Target, the ribosomal silencing factor RsfS from Micrococcaceae: MGAHADSIALVHAAALAASEKKAENQVALDVADRLGVTDAFLIVSGSSEPQVNAIVDEIQAKLLEKFDLRPVRREGFGMGRWVLLDYGDVVVHVQHQEDRVFYALERLWADCPVIDLPTEVAQEQH

Starting binder, a nanobody: QLQLQESGPGLVKPSETLSLTCTVSGGSVIVEYYLSGWIRQPPGKGLEWIGHIYDNGKTDYNPSLENRVTISVDTSKNQFSLKLSSVTAADTAVYYCARQEVKIIDDRAEFLLYRGQGTLVTVSS

In silico complex, binder last:
């Protein structure tokens, strides 16, 4: 059973927020069938530590504004290298582009279905 | 605490094969979800992804290097390895091994990222 519609809506809102701060290489993956405990991952990159922090801040602000949601946990917040925002059914990774190269977070899940992102985000990729 | 350590010759002659090993300690090279790989940084340049090996044994290589690269796992030694054939001076770089693990702990996905300290390999006569 794939990711729920509510999770896809969160992914879309987070991706749009990240795009407002010029996030790069946005990938969304439906991991519900493989992982079970989470429906979806959103993985985005920033080119600098301040940009990573700005992306993180914008995502949190928009999800609070639109859905009244705060992360149930955060890891790496404030450091600008790799920040994890856990919203339960959706986990958001905001990663400095160098760390994206080292760890290739999305590659473990390459066999999972890709969640299509809003047109505005897709046109700004790369 | 899982640790990664690169090992291998620091000097390789042109046209020979660069061979490095990453030893996994404090944990197993085999867990439910993992990805192990190699990255390099030539002097004065940015990071370049070389390739990786998945938990299912599949490999994926940087297209610019793929005809010269082999990545493998030796579970009996808790290691994974890089071979890069037919090296030239352009292959001089600091080589890093890196690893991603995902574990299910308390009904959530825990992401664990590891990298070695890096080892300089010089290609020179």
């Amino acid at each position: 059973m794939g990711a729920h519609a509510d999770s896809i809506a969160l992914v879309h809102a987070a991706a749009l927020a990240a795009s407002e701060k010029k996030a790069e290489n946005q990938v969304a993956l439906d991991v519900a069938d493989r992982l079970g405990v989470t429906d979806a991952f959103l993985i985005v990159s920033g080119s600098s530590e301040p940009q990573v922090n700005a992306i993180v801040d914008e995502i949190q602000a928009k999800l609070l504004e639109k859905f009244d949601l705060r992360p149930v946990r955060r890891e790496g917040f404030g450091m600008g290298r790799w920040v994890l925002l856990d919203y339960g059914d959706v986990v958001v990774h905001v990663q400095h582009q160098e760390d994206r190269v080292f760890y290739a977070l999305e590659r473990l899940w390459a066999d999972c279905p890709v969640i299509d992102l809003p047109t505005e985000v897709a046109q700004e990729q790369h | 605490q899982l640790q990664l350590q690169e090992s291998g010759p620091g000097l390789v002659k042109p046209s020979e094969t660069l061979s490095l090993t990453c030893t996994v300690s404090g944990g197993s090279v085999i867990v439910e979800y993992y990805l192990s790989g190699w990255i390099r940084q030539p002097p004065g340049k940015g990071l370049e992804w070389i390739g990786h090996i998945y938990d299912n044994g599949k490999t994926d290589y940087n297209p610019s290097l793929e005809n010269r690269v082999t990545i493998s796992v030796d579970t009996s030694k808790n290691q994974f390895s890089l071979k890069l054939s037919s090296v030239t001076a352009a292959d001089t770089a600091v080589y890093y091994c890196a690893r991603q693990e995902v574990k299910i702990i308390d009904d959530r996905a825990e992401f664990l990222l590891y990298r070695g300290q890096g080892t300089l390999v010089t290609v020179s006569s």

The site spans a strand surface of the target (F41, R73, E75, W82, L84, H93), a largely helical stretch from E98 to W109, and a loop bearing R34, L35, V37 and T38. Numbering runs sequentially along each chain, with no antibody scheme, and substitutions are always in the binder. All structures and changes in binding are computed, not measured. Each mutant is built on and compared with the incumbent, the best design so far.

With L35->A and A109->L, predicted binding improves. In CDR3, position 109 keeps its backbone hydrogen bond to target R73, and the leucine now nestles against target L35, V37, T38 and F41. In CDR1, the alanine gives up most of the contact with target L108. Covering a mostly nonpolar patch is a plausible source of the gain, though neither substitution is tested alone. Both carry forward.

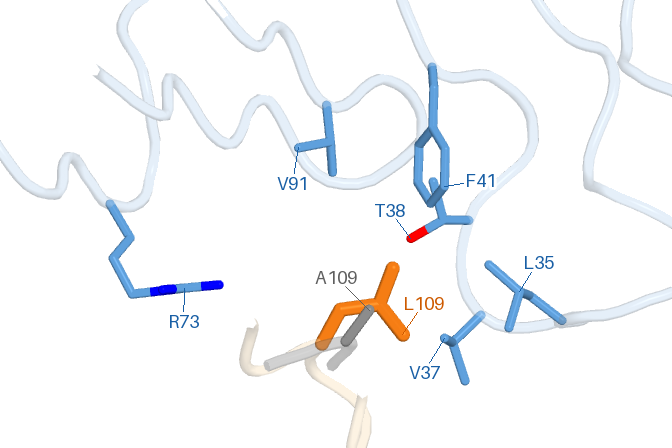
A109->L among target L35, V37, T38, F41, R73 and V91, with the old side chain gray, the new one orange and target residues blue. These views use one predicted model apiece and draw its polar contacts as dashes; only those that persist from model to model count as bonds in the text.

Following K58->Y and D60->S in CDR2, the binder is expected to hold the target far less tightly. Binder K58 only grazes target D111, so the tyrosine loses little. Serine, however, cannot replace the salt bridge from binder D60 to target R107, probably the greater cost. Hydrogen bonds from binder Y33 and H52 to the target backbone also disappear.

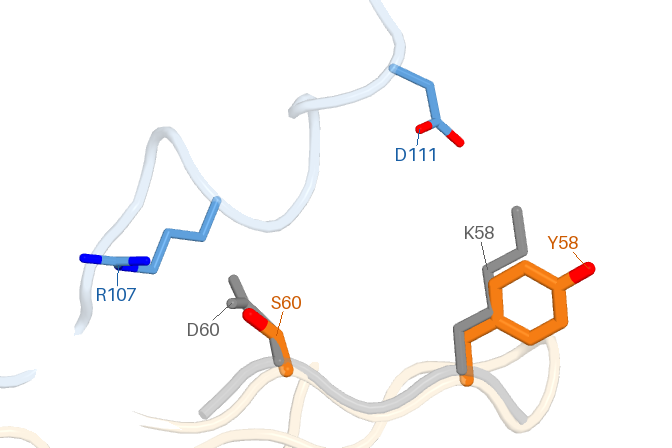
D60->S and K58->Y with target R107 and D111.

The D60->P, R108->N mutant is predicted to show much weaker binding than the incumbent. Position 108 in CDR3 makes little contact either way, while proline removes the charge that pairs with target R107. New salt bridges, from binder D55 to target R34 and binder K58 to target D111, apparently do not compensate.

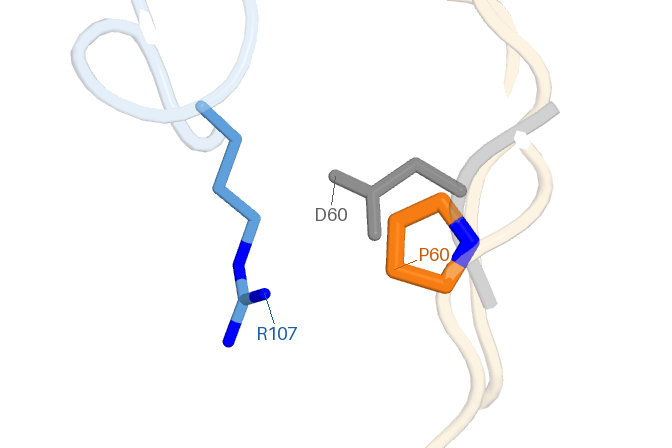
D60->P beside target R107.

As for Q100->H and L113->G in CDR3, the binder ends up with better predicted binding. Histidine preserves glutamine's hydrogen bond to the backbone of target Y103 and its contact with target L105, and adds packing against target Y103 and L108. Glycine largely surrenders leucine's contact with target W82 and Y103, but the backbone of binder Y114 now bonds to target Y103, and binder R115 pairs with target D99. Added ring packing, a freer backbone or both may account for the gain. This mutant becomes the incumbent.

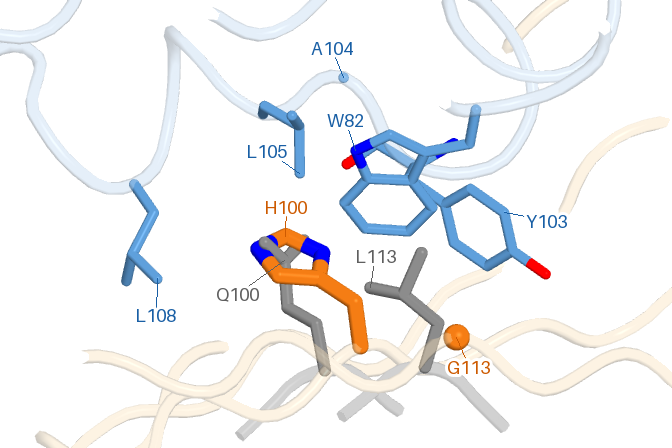
Q100->H and L113->G with target W82, Y103, A104, L105 and L108.

With H100->V, R108->Q and G113->V, predicted binding suffers badly. Valine at 100 still meets target Y103, but its side chain cannot hydrogen bond and falls short of target L105 and L108. Glutamine loses arginine's contact with target V72. Valine at 113 rests on target W82 and Y103, while binder F111 loses the former and binder Y114 its bond to the latter, which suggests crowding.

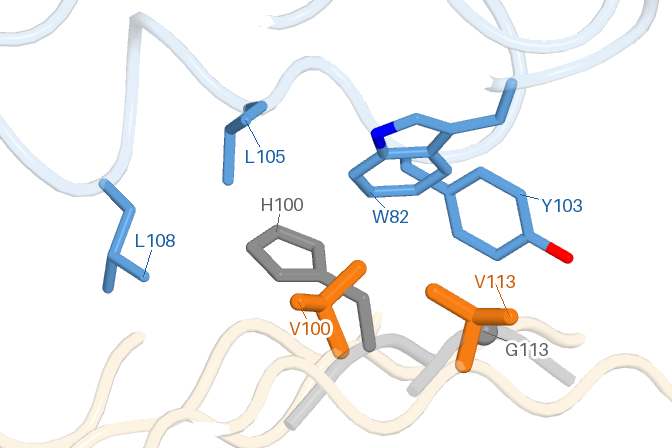
H100->V and G113->V with target W82, Y103, L105 and L108.

Following Y54->E in CDR2 and V102->Y in CDR3, the modelled grip is much looser. Glutamate keeps the old contact with target L108 but, despite its complementary charge, not that with target R107. The new tyrosine touches target L108 as well as W109, while binder Y33 loses its hold on target R34 and L35. The larger ring may be displacing this neighbour.

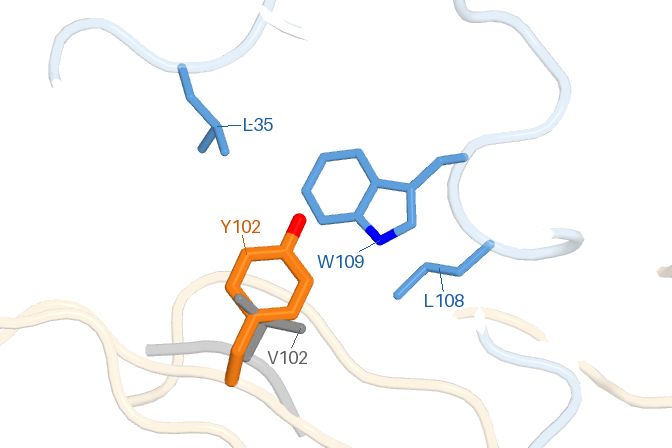
V102->Y with target L35, L108 and W109.

The D60->Y, G113->W, Y114->L mutant is expected to show far weaker binding than the incumbent. Tyrosine forfeits the salt bridge to target R107. Tryptophan lies against target W82 and Y103, but position 114 loses its backbone bond to target Y103 and binder R115 parts from target D99. The extra packing seems a poor trade for these polar links.

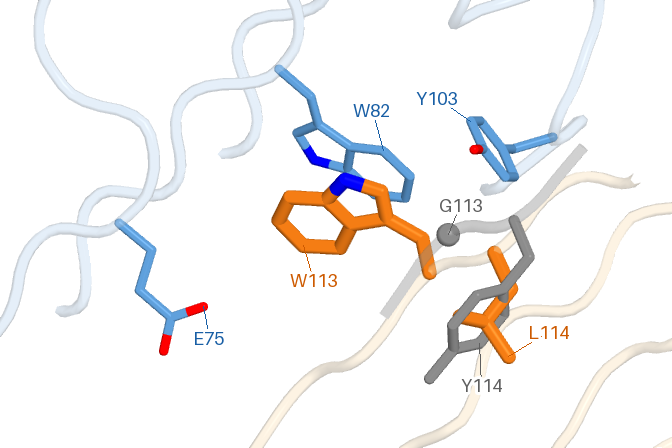
G113->W and Y114->L with target E75, W82 and Y103.

As for D107->W and F111->S in CDR3, computed binding ends up much worse. The phenylalanine sits among target F41, W82, L84 and H93, whereas serine finds no lasting partner. The binder docks differently, and position 107 goes from brushing target V37 to leaning on target R73. Loss of an aromatic anchor is the likely cause.

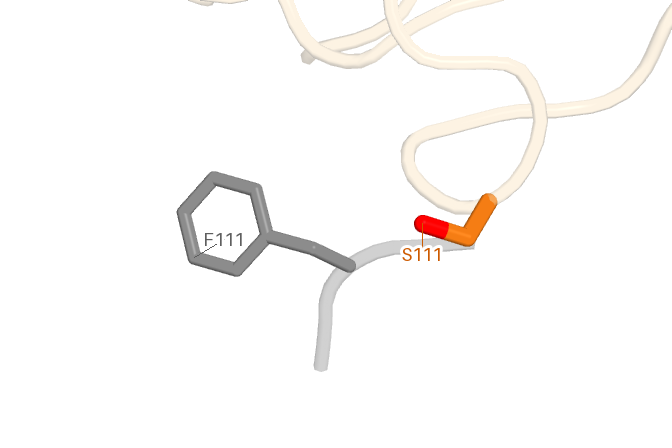
F111->S, with the old binder laid onto the new pose and no target residue near enough to draw.

With D60->S and A98->I, predicted binding falls sharply. In the incumbent, binder D60 pairs with target R107, and binder A98, at the base of CDR3, touches target F102. The mutant cannot be placed reliably, so lost charge and excess bulk are only possible explanations.

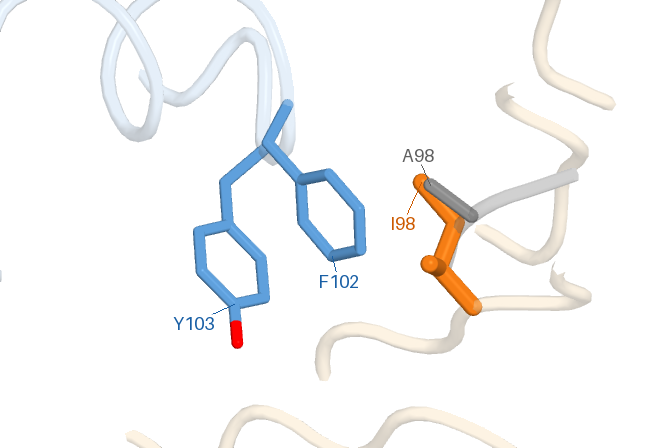
A98->I with target F102 and Y103.

Following D107->Y and F111->D, the binder is predicted to attach far less tightly. No dependable complex emerges. Binder D107 has little contact to lose, but aspartate at 111 would offer a charge to the largely hydrophobic pocket around target F41, W82 and L84, presumably a poor match.

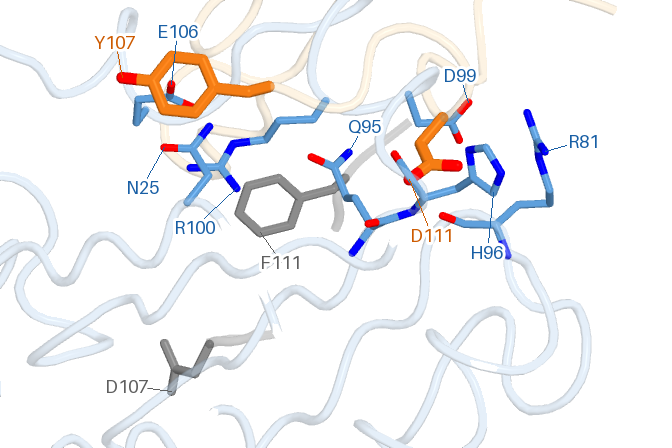
D107->Y and F111->D, laid onto the earlier pose, with target N25, R81, Q95, H96, D99, R100 and E106.

The I30->V, D55->N, E110->H mutant is expected to show stronger binding than the incumbent. Glutamate at 110 in CDR3 lies near the like charge of target E75. Histidine instead hydrogen bonds to target R73 and rests against it, and the backbone of binder F111 gains a bond to target E75. Relief of repulsion is a reasonable reading, since binder V30 in CDR1 and N55 in CDR2 make no consistent contact, though their share is not isolated. All three are kept.

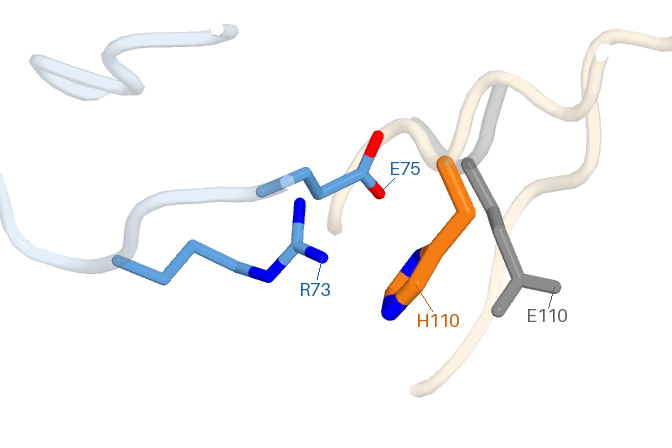
E110->H with target R73 and E75.

As for R108->L and G113->Y, the binder ends up much worse in predicted binding. The arginine being replaced lies along target V72 and R73, and the glycine just skims target W82 and Y103. Tyrosine may be too bulky there, but the mutant's placement is too uncertain for contacts to explain the result.

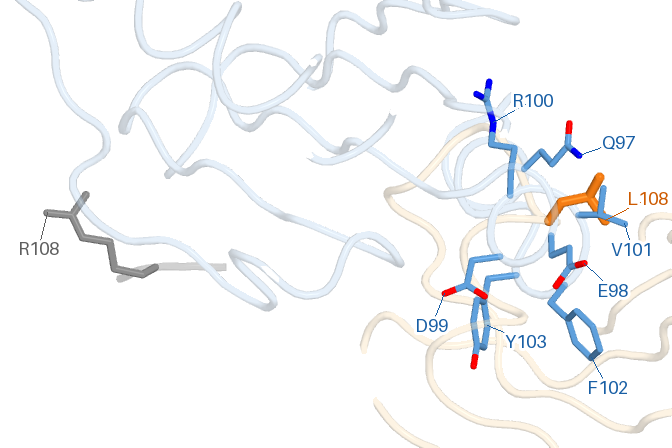
R108->L, laid onto the earlier pose, with target Q97 through Y103.

With Y54->D, H110->E and G113->L, modelled binding suffers heavily. Aspartate scarcely reaches target L108, and restoring glutamate at 110 removes the side chain's bond to target R73. Leucine regains contact with target W82 and Y103, while binder H52 loses its bond to the target backbone. Two of these substitutions are reversions to starting residues, and the blame cannot be apportioned.

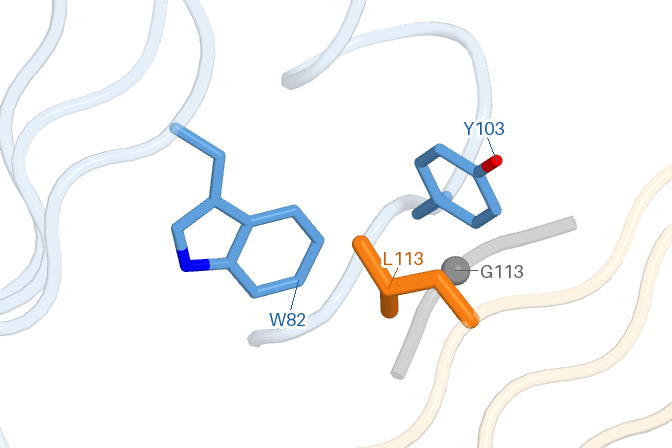
G113->L with target W82 and Y103.

Following Y33->M and Y114->D, the binder is expected to bind much less tightly. In the incumbent, the ring of binder Y33 in CDR1 spans target R34, L35 and W109, and binder Y114 bonds to target Y103 through its own backbone. Methionine may be a poor stand-in for a flat ring, but there is no trustworthy model of the complex to confirm this.

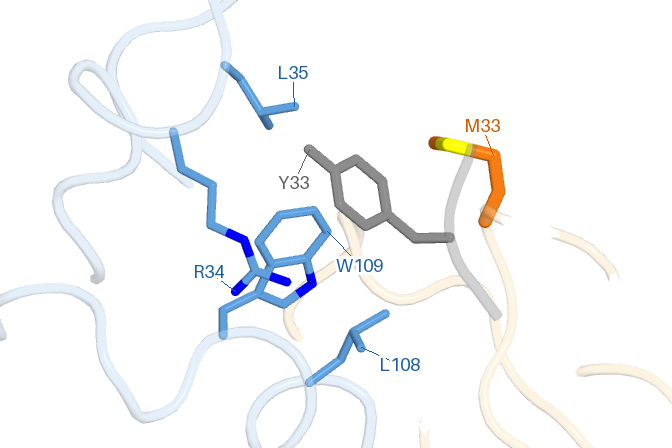
Y33->M, laid onto the earlier pose, with target R34, L35, L108 and W109.

The H52->F, H100->F, R108->Y mutant is predicted to show far weaker binding than the incumbent. Both histidines, one in CDR2 and one in CDR3, hydrogen bond to the backbone of target Y103, which a phenylalanine ring cannot do. That may explain the drop, although the arginine against target V72 and R73 also changes and the new docking is unresolved.

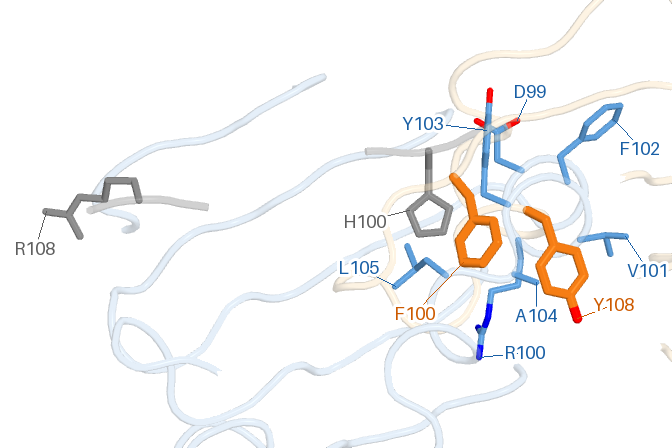
R108->Y and H100->F, laid onto the earlier pose, with target D99 through L105.

As for D107->S and Y114->L, computed binding ends up far worse. The mutant has no reliable placement, and the old contacts do not say why: binder D107 hardly meets target V37, and leucine at 114 could in principle keep the backbone bond to target Y103.

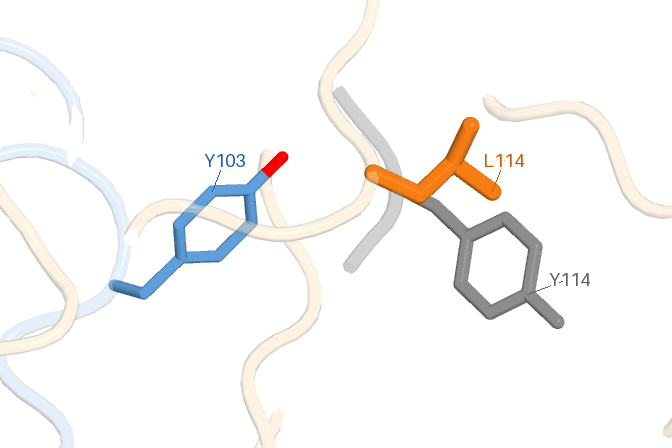
Y114->L, laid onto the earlier pose, with target Y103.

With Y33->K, A98->S and F111->R, predicted binding drops steeply. The binder shifts to another pose. Lysine only brushes target V37 in place of target R34, L35 and W109, serine leaves target F102 and Y103, and arginine abandons the pocket around target W82. Polar and charged side chains probably suit these largely nonpolar surfaces poorly.

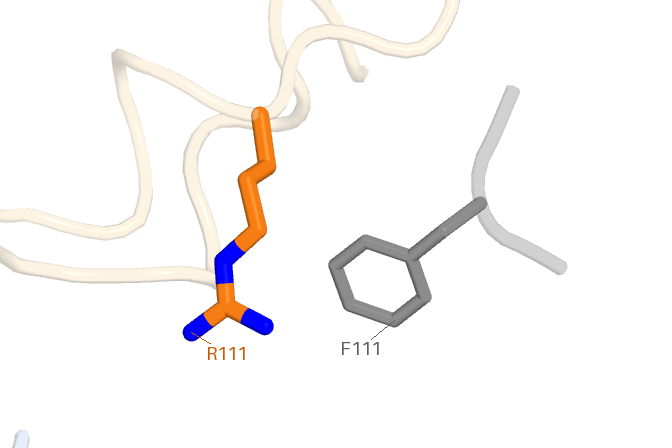
F111->R, with the old binder laid onto the new pose and no target residue near enough to draw.

The best design overall carries I30->V, L35->A, D55->N, Q100->H, A109->L, E110->H and L113->G. It is predicted to bind far better than the starting nanobody, and its interface is modelled with confidence.

Final sequence: QLQLQESGPGLVKPSETLSLTCTVSGGSVVVEYYASGWIRQPPGKGLEWIGHIYNNGKTDYNPSLENRVTISVDTSKNQFSLKLSSVTAADTAVYYCARHEVKIIDDRLHFLGYRGQGTLVTVSS

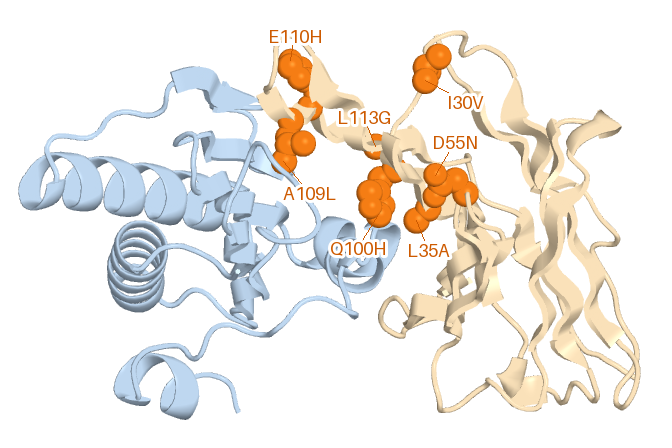
The whole final complex, with the target pale blue, the binder pale orange and side chains that differ from the start as orange spheres.

Every mutant combines substitutions, so preferences at single positions are inferences. Along the target's strands, the predictions favor a hydrophobic CDR3: leucine at binder 109 against target V37 and F41, and phenylalanine at binder 111 among target F41, W82, L84 and H93. Between them, they favor histidine over an acid near target R73 and E75.

On the helical side, they favor binder H52 and H100 bonding to the backbone of target Y103, and an acid at binder 60 facing target R107. The favored designs keep tyrosines at binder 33, 54 and 114 and a small alanine at 98, which joins framework I39, L47, Y96 and R115 around target F102. The predictions argue against removing the charge at binder 60, making 111 polar or charged, swapping the histidines for nonpolar residues, and adding bulk at 113 once H100 and G113 are in place.